Edits to a helical minibinder against an archaeal PIN domain protein

The target was a PIN domain protein from Methanobacteriaceae: MIFADSSFLIAYFNENDQWHKQSLKVAMLIKNREKVISNLIISETVTNIGSLLRGKAGNITYNHLIKNYHVIYDNKIRSNNAMKIYLKYDGGLSLADSLSIQIMNEQNITEIASFDSDFDKVKKSKGFFNLRRSSIF

The starting binder had 69 residues: MVKFSDESMILILKFLSLILKDERADKEEVEEFEELLEEVKKAIDDNDTDNKELKELVEENFEEIKKKK

Modelled complex:
């Protein structure tokens, strides 16, 4: 399994994103992998694409994500544990990034498709294809 | 429909092209894609644009929809 964050997904759906070409390469490399996202990643991605393009494009993005990704939904216990991660990094990770790390820990996922440098705080890795092995907290 | 710039419409058409080429769509999804494409075509006609790239992208997306049907 591999986790995907909103920076990867936004780059994939937006040709004008600086990471678009790289996101296409990452998508090819992971096409046969089970891909995991959270409901917060859906929220961020759909909101961004719908604001950038149109609400109908946001709806198309939503339908694509629920069809092609395994979605793990938040709950009260998971949110509380994600908040411990948020505090561990003193708010240096967003709550959405902290939830992503929490889910990765729960599912024993060590790899993330991301272009967000904030994940470098968790484990040092290179930028464009950000397949990370997380040493989890 | 809110008026969009030519650049925004080009971006929407390229988004549709990416989705139409890479995904098997069911009947309901093809209808959603077609509805969005028709809205963009109407905006092009209402703006009376001569933008060649826009017109070519609209035709390409209609051809992709035909392949899905």
């Amino acid at each position: 399994m591999i986790f995907a964050d909103s920076s990867f997904l936004i780059a994939y759906f937006n040709e004008n994103d600086q990471w678009h070409k790289q996101s296409l390469k990452v998508a090819m490399l992971i096409k046969n992998r089970e891909k995991v996202i959270s409901n917060l990643i859906i929220s961020e991605t759909v909101t961004n694409i719908g604001s950038l393009l149109r609400g109908k494009a946001g709806n198309i993005t939503y339908n694509h994500l629920i069809k092609n990704y395994h979605v793990i939904y938040d709950n009260k216990i998971r949110s509380n544990n994600a908040m411990k991660i948020y505090l561990k990094y003193d708010g240096g990770l967003s709550l959405a990034d902290s939830l992503s790390i929490q889910i990765m820990n729960e599912q024993n996922i060590t790899e993330i498709a991301s272009f967000d440098s904030d994940f470098d705080k968790v484990k040092k890795s290179k930028g464009f294809f950000n397949l990370r092995r997380s040493s989890i907290f | 429909m809110v008026k969009f710039s030519d650049e925004s419409m080009i971006l929407i058409l390229k988004f549709l092209s990416l989705i139409l080429k890479d995904e098997r769509a069911d009947k309901e999804e093809v209808e959603e894609f077609e509805e969005l494409l028709e809205e963009v075509k109407k905006a092009i006609d209402d703006n009376d644009t001569d933008n060649k790239e826009l017109k070519e992208l609209v035709e390409e997306n209609f051809e992709e929809i035909k392949k899905k049907k």

The site was mostly helical, with a nonpolar patch formed by the target's Phe13, Leu53, Ala57 and Ile60. Around it lay Tyr12, Glu15 and Asn16, the basic pair Arg54 and Lys56, and a polar stretch from Asn63 to Asn68. The binder covered this surface mainly with its first two helices. All structures and binding outcomes here were computed predictions, not measurements. Each design was compared with the parent sequence, the best one up to that point.

The first design combined L36I and E39H in helix 2. Leu36 had rested against the target's Arg54, Lys56 and Ala57, and Glu39 had formed salt bridges with the basic pair. The edits were predicted to be strongly deleterious and were dropped. The binder no longer had a reliable placement. Lost charge pairing was a plausible cause, though the altered branching at position 36 could also have contributed.

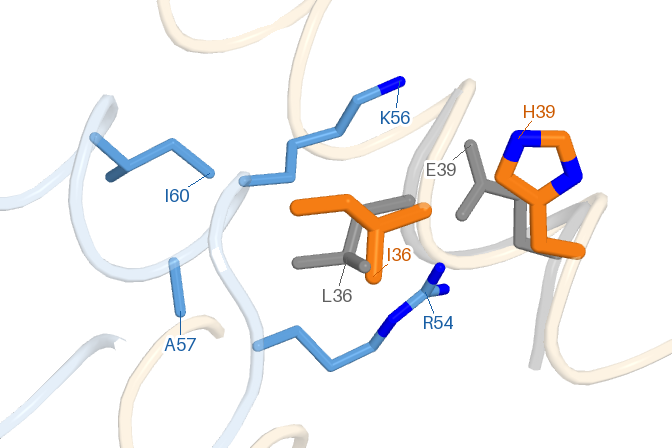
L36I and E39H laid onto the parent's pose near target Arg54, Lys56, Ala57 and Ile60, with old side chains in gray, new ones in orange and target residues in blue. The close-ups each come from a single predicted structure, whose polar contacts are dashed; the text follows the consensus of the predictions, so the two can differ.

I12V shortened a helix 1 side chain that had touched the target's Leu53 and Arg54. This edit was predicted to be strongly deleterious and was not kept. No dependable binding mode emerged, so contacts could not explain it, but the starting interface may have been too marginal to spare even a methyl group.

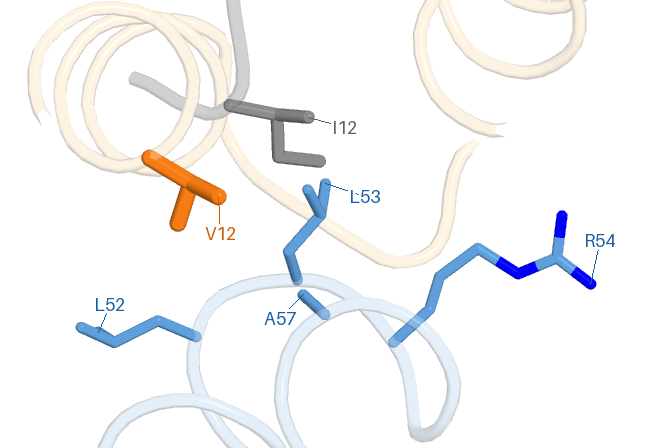
I12V beside target Leu52, Leu53, Arg54 and Ala57.

E39R reversed the charge of the glutamate paired with the target's Arg54 and Lys56. The prediction was strongly deleterious, and Glu39 stayed. The model could not place this binder with confidence. Arginine probably replaced attraction with repulsion beside the basic pair.

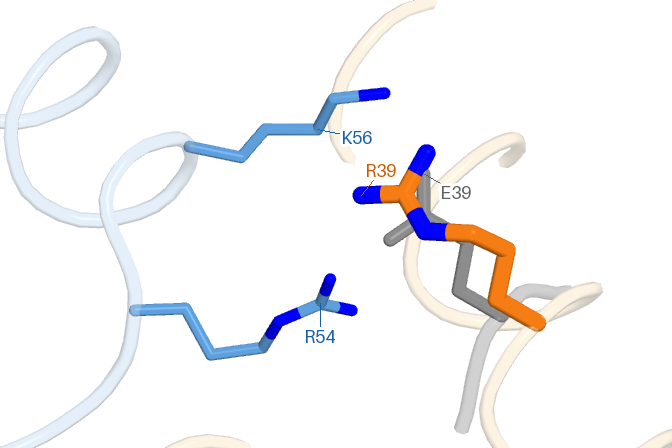
E39R laid onto the parent's pose near target Arg54 and Lys56.

E23D and E35V were tried together. Glu23, in the loop between the helices, had hydrogen-bonded to the target's His64, and Glu35 in helix 2 had made a salt bridge with Lys56. The design was predicted to be neutral, leaving the parent sequence unchanged. Asp23 made no lasting contact, Val35 lay against Lys56, and the binder's Leu36 reached the target's Ile60. Either the lost polar links mattered little or the added packing offset them.

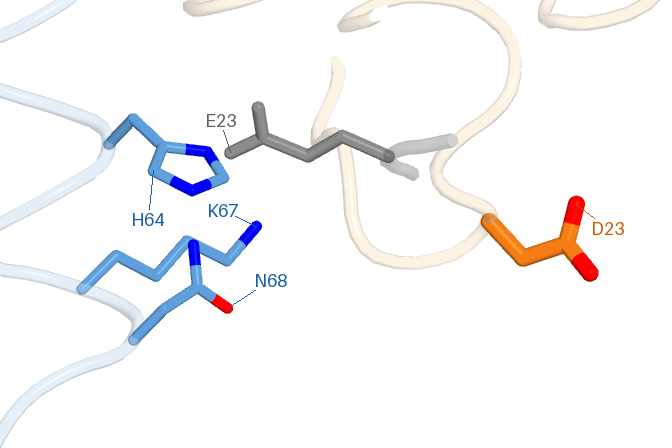
E23D with target His64, Lys67 and Asn68.

I19L altered a helix 1 residue that had sat against the target's Phe13 and Ile60. It was predicted to be strongly beneficial and entered the parent sequence. Leu19 touched the target's His64 instead, while the binder's Arg24 met the target's Asn68 but also neared the like-charged Lys35. Leucine suits a helix better than beta-branched isoleucine and may have seated this end more comfortably, although the contacts alone did not explain so large a gain.

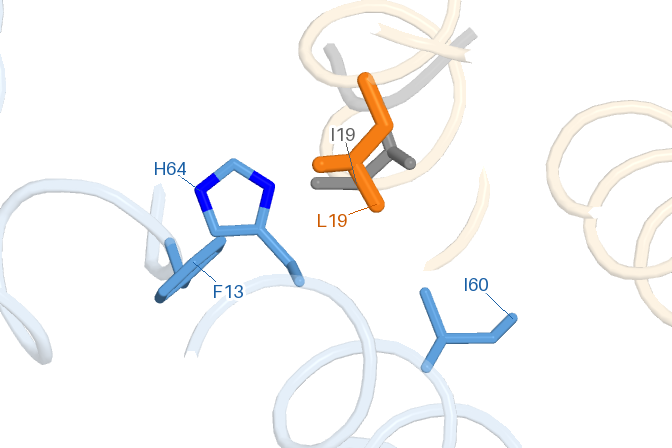
I19L among target Phe13, Ile60 and His64.

The next design carried F4Y, in the N-terminal loop, and I10R, in helix 1. Phe4 had leaned on the target's Arg54, and Ile10 had had no regular partner. Predicted to be beneficial, both edits were carried forward. Tyr4 still met Arg54, and Arg10 formed a salt bridge with the target's Glu15 and a hydrogen bond with Asn16. The binder's Glu7 also bonded to Asn16, while Leu11 left the target's Leu52. The new polar network may have helped, but neither edit was tested alone.

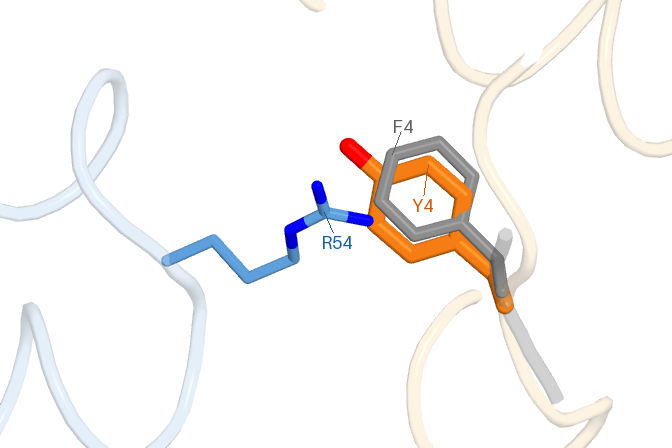
F4Y next to target Arg54.

R10G and L18K both fell in helix 1, where Arg10 had engaged the target's Glu15 and Asn16, and Leu18 its Tyr12 and Phe13. This pair was predicted to be strongly deleterious and was discarded. Gly10 contacted nothing consistently, and Lys18 kept only Tyr12. The binder's Glu7, Lys14 and Leu19 also lost links to the target. Glycine may have loosened the helix, and a charged lysine may have fitted poorly against aromatic rings.

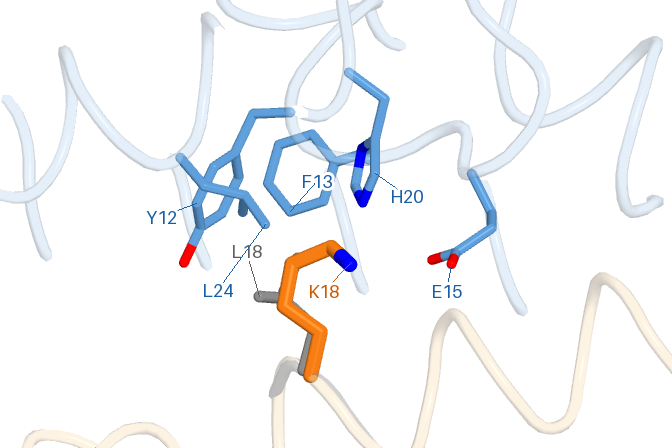
L18K near target Tyr12, Phe13, Glu15, His20 and Leu24.

S8Q in helix 1 was paired with E32L in helix 2. Ser8 had only grazed the target's Leu52, while Glu32 had touched Ile60 and hydrogen-bonded to Asn63. The combination was predicted to be beneficial and became the parent sequence. Gln8 hydrogen-bonded to the backbone of Leu52 and lay along the target's Arg54, and Leu32 rested on Ile60 and Asn63. The salt bridge to the target's Lys67 passed from the binder's Glu29 to Glu28. Longer reach at position 8 and a nonpolar neighbor for Ile60 were both plausible contributors.

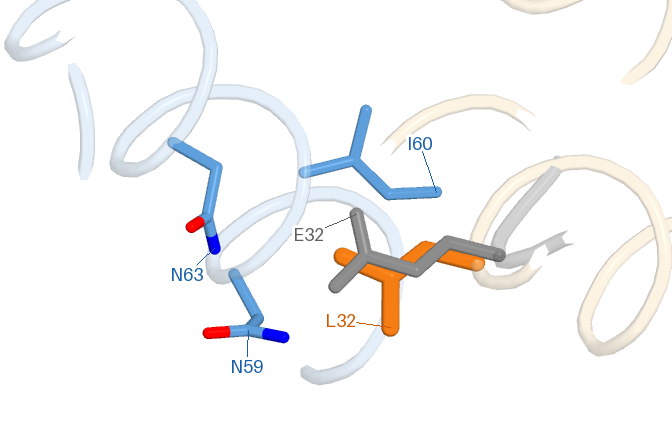
E32L beside target Asn59, Ile60 and Asn63.

Another design combined R10I, I12V, E29D and E39K. On the target, Arg10 had held Glu15 and Asn16, Ile12 had touched Leu53, Glu29 had lain against Lys67, and Glu39 had paired with Lys56. The set was predicted to be deleterious and was not adopted. Ile10 lost its partners and Lys39 scarcely reached Lys56, although Asp29 gained a salt bridge with Lys67. Val12 still touched Leu53, so valine did not always prevent docking. The charge reversal at position 39 was a reasonable suspect, given E39R.

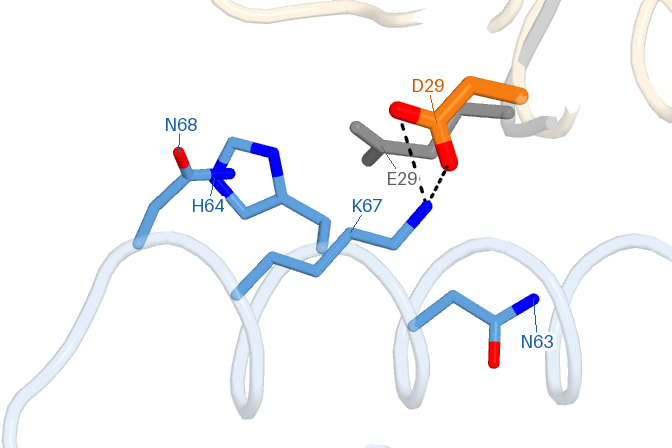
E29D with target Asn63, His64, Lys67 and Asn68.

R10I was then combined with E28D, changing the partner of the target's Glu15 and Asn16 and the helix 2 glutamate paired with its Lys67. The outcome was predicted to be neutral, and the parent sequence stood. Neither new residue kept a regular contact, but the binder's Glu29 took over the bridge to Lys67 and Leu19 met the target's Phe13. Arg10 therefore seemed dispensable here, and neighboring acids appeared able to cover for each other.

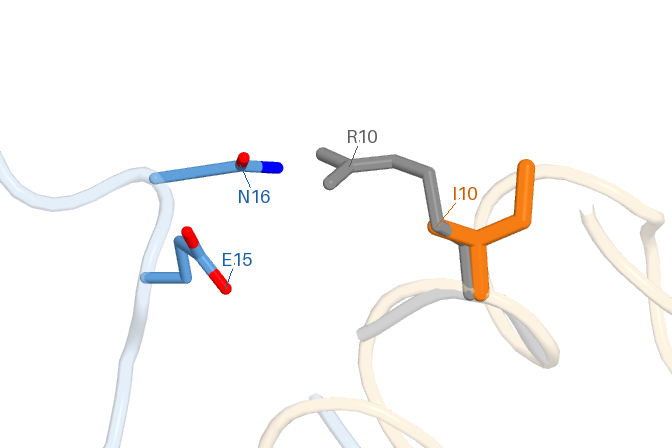
R10I near target Glu15 and Asn16.

F15M replaced the helix 1 ring that had spanned the target's Phe13, Leu53, Ala57 and Ile60. It was predicted to be neutral and was not retained. Met15 kept Phe13 and Ala57, while the binder's Leu18 and Leu19 picked up the target's Leu24 and Phe13, respectively. A flexible hydrophobic chain, helped by its neighbors, could apparently stand in for the ring.

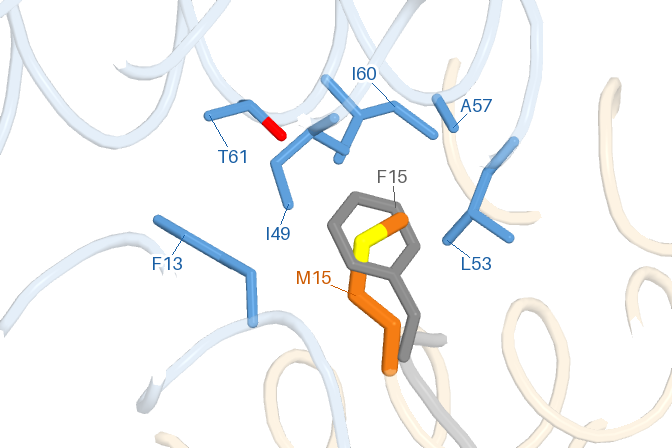
F15M among target Phe13, Ile49, Leu53, Ala57, Ile60 and Thr61.

F15M reappeared with V2E, K3W and Q8E. Phe15 had covered the nonpolar patch. Val2 had made a backbone hydrogen bond to the target's Arg54, Lys3 had brushed that arginine, and Gln8 had touched it while bonding to Leu52. Together the edits were predicted to be neutral, and none was kept. Glu2 and Glu8 formed salt bridges with Arg54, Trp3 bonded to it through the backbone, and Met15 touched the target's Phe13, Ala57 and Ile60. The ion pairs brought no net gain, perhaps because water competed for them or because the Leu52 bond was lost.

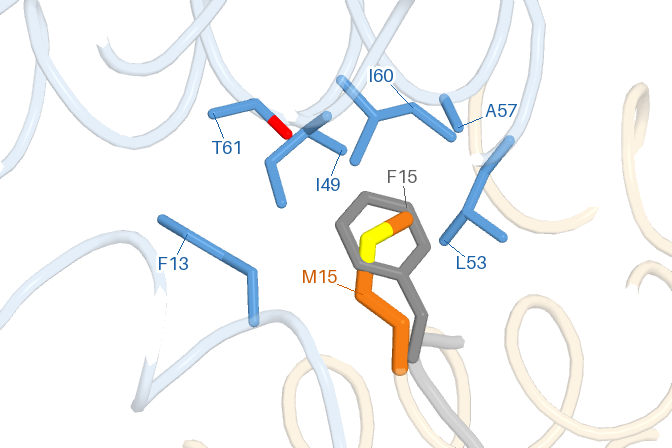
F15M in this combination, with target Phe13, Ile49, Leu53, Ala57, Ile60 and Thr61.

M1W, L18I, D22N and E35D came as a group. Met1 had had no regular contact, Leu18 had rested on the target's Tyr12, Asp22 had skimmed Tyr12 and His64, and Glu35 had only brushed Lys56. The design was predicted to be beneficial and replaced the parent sequence. Ile18 stayed on Tyr12, Asp35 formed a salt bridge with Lys56, and Trp1 and Asn22 made only glancing contacts. The binder's Glu23 now hydrogen-bonded to Tyr12, Leu19 touched the target's Phe13, and Arg24 moved away from the target's Lys35. Several small adjustments may have added up, with none separable from the rest.

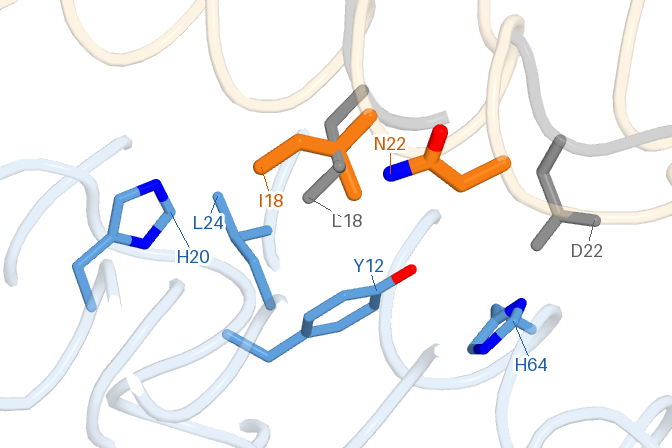
L18I and D22N near target Tyr12, His20, Leu24 and His64.

The following design carried W1F, I12Y, N22A and R24N. Ile12 had sat on the target's Leu53, while Trp1 had lightly touched Arg54, Asn22 had grazed Tyr12 and Leu24, and Arg24 had brushed Asn68. These edits were predicted to be strongly deleterious and were set aside. Phe1 and Ala22 made no lasting contacts, Tyr12 of the binder reached the target's Leu53 and Ala57, and Asn24 bonded to its Lys67 and Asn68. However, the binder's Gln8, Leu11 and Leu19 lost their links to Leu52, Leu53 and Phe13, respectively. The bulky tyrosine may have displaced helix 1.

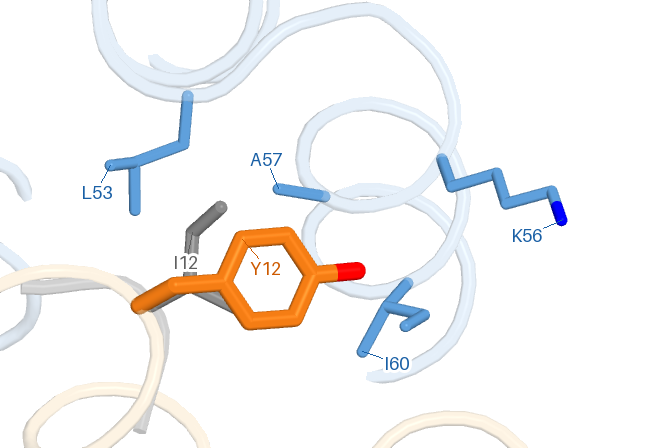
I12Y beside target Leu53, Lys56, Ala57 and Ile60.

Q8E was next tried with E23S. Gln8 had engaged the target's Leu52 backbone and Arg54, and Glu23 had hydrogen-bonded to Tyr12 and touched His64. The prediction was deleterious, so the parent sequence remained. Glu8 paired with Arg54 but, lacking an amide donor, gave up the backbone bond, and Ser23 only grazed His64. Because Q8E had earlier appeared in a neutral design, losing the link to Tyr12 seemed the likelier cause.

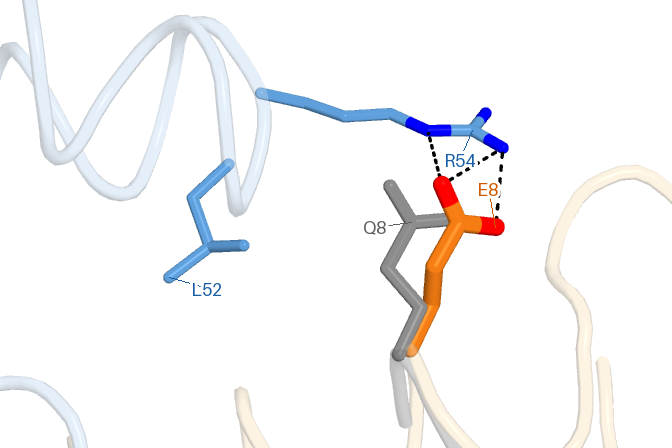
Q8E with target Leu52 and Arg54.

L32M changed the helix 2 residue lying on the target's Ile60 and Asn63. It was predicted to be neutral, and leucine stayed. Met32 kept the same partners, suggesting that either medium-sized nonpolar chain could serve.

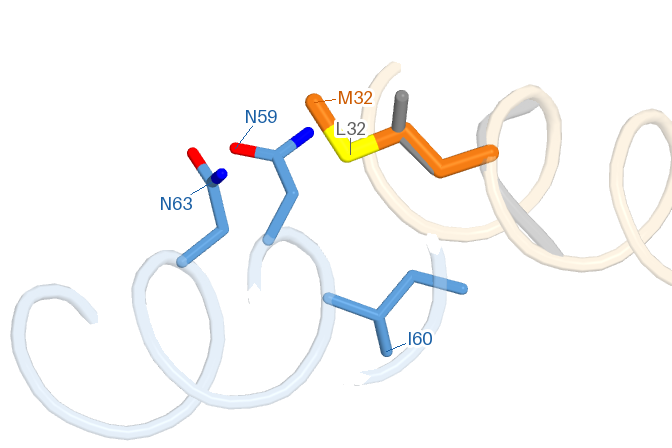
L32M near target Asn59, Ile60 and Asn63.

L16M and E29W altered one residue in each contacting helix. Leu16 had just reached the target's Ile60, and Glu29 had lain against Lys67. The pair was predicted to be deleterious and was not carried forward. Met16 had no regular partner, and Trp29 settled on the target's Asn63 and His64. The binder's Glu28 lost its bridge to Lys67, and Glu23 stopped resting on the target's Tyr12. The large indole may have disturbed this polar edge while removing a useful acid.

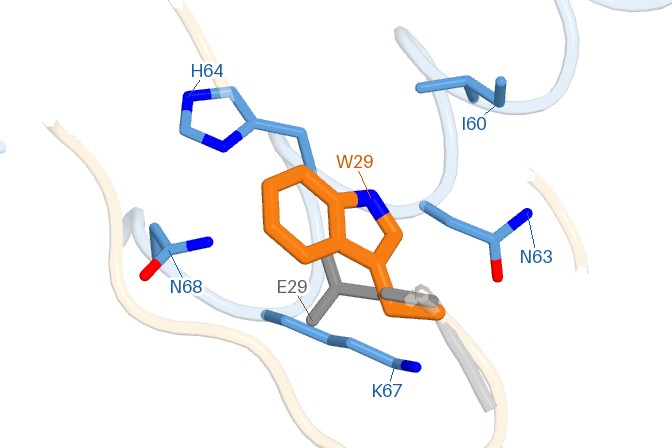
E29W among target Ile60, Asn63, His64, Lys67 and Asn68.

F15D and E23R changed the ring covering the target's nonpolar patch and the glutamate contacting its Tyr12 and His64. They were predicted to be strongly deleterious and were rejected. No reliable complex was obtained. Burying a carboxylate where phenylalanine and methionine had both fitted was probably costly, though the charge reversal at position 23 could have shared the blame.

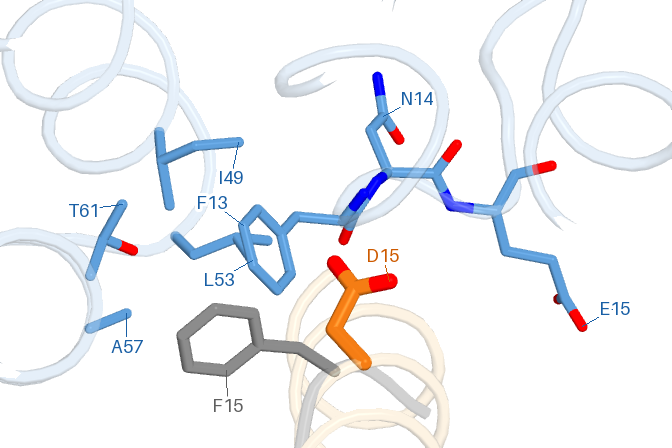
F15D laid onto the parent's pose near target Phe13, Asn14, Glu15, Ile49, Leu53, Ala57 and Thr61.

The best design overall carried M1W, F4Y, S8Q, I10R, L18I, I19L, D22N, E32L and E35D: WVKYSDEQMRLILKFLSILLKNERADKEEVELFEDLLEEVKKAIDDNDTDNKELKELVEENFEEIKKKK

Its interface was modeled with confidence, and it was predicted to bind far better than the starting binder.

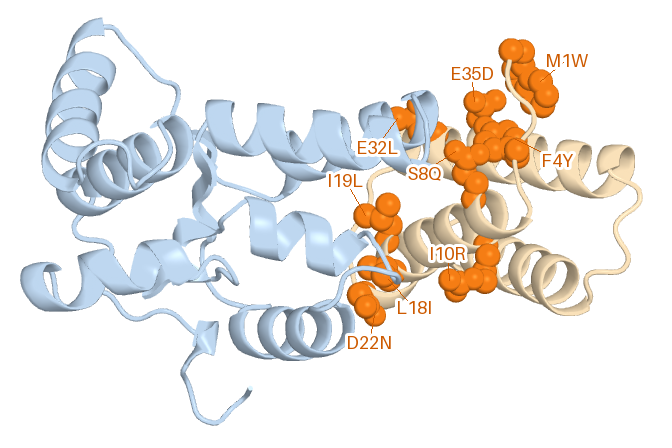
The final complex, with the target in pale blue, the binder in pale orange and side chains that differ from the start as orange spheres.

The predictions favored a hydrophobic center over the target's Phe13, Leu53, Ala57 and Ile60. On the binder, this meant phenylalanine or methionine at position 15, isoleucine at 12, leucine at 19, and leucine or methionine at 32, supported by the unvaried Leu11 and Phe33 and by Leu36. Leucine at 19 was the only gain traced to a single edit. Position 18 suited an aliphatic chain against the target's Tyr12.

At the rim, the predictions favored an acid at binder position 39 facing the target's Lys56, and acids around 26 to 29 facing its Lys67. The best design also used Gln8 to reach the target's Leu52 backbone and Glu23 to reach its Tyr12, while Arg10 and the acid at 35 appeared replaceable. They argued most clearly against a positive charge at 39 and against shortening Ile12 in the starting binder. With less certainty, since these edits came in groups, they disfavored charge at 15 or 18, glycine at 10, serine or arginine at 23, and large aromatic rings at 12 or 29.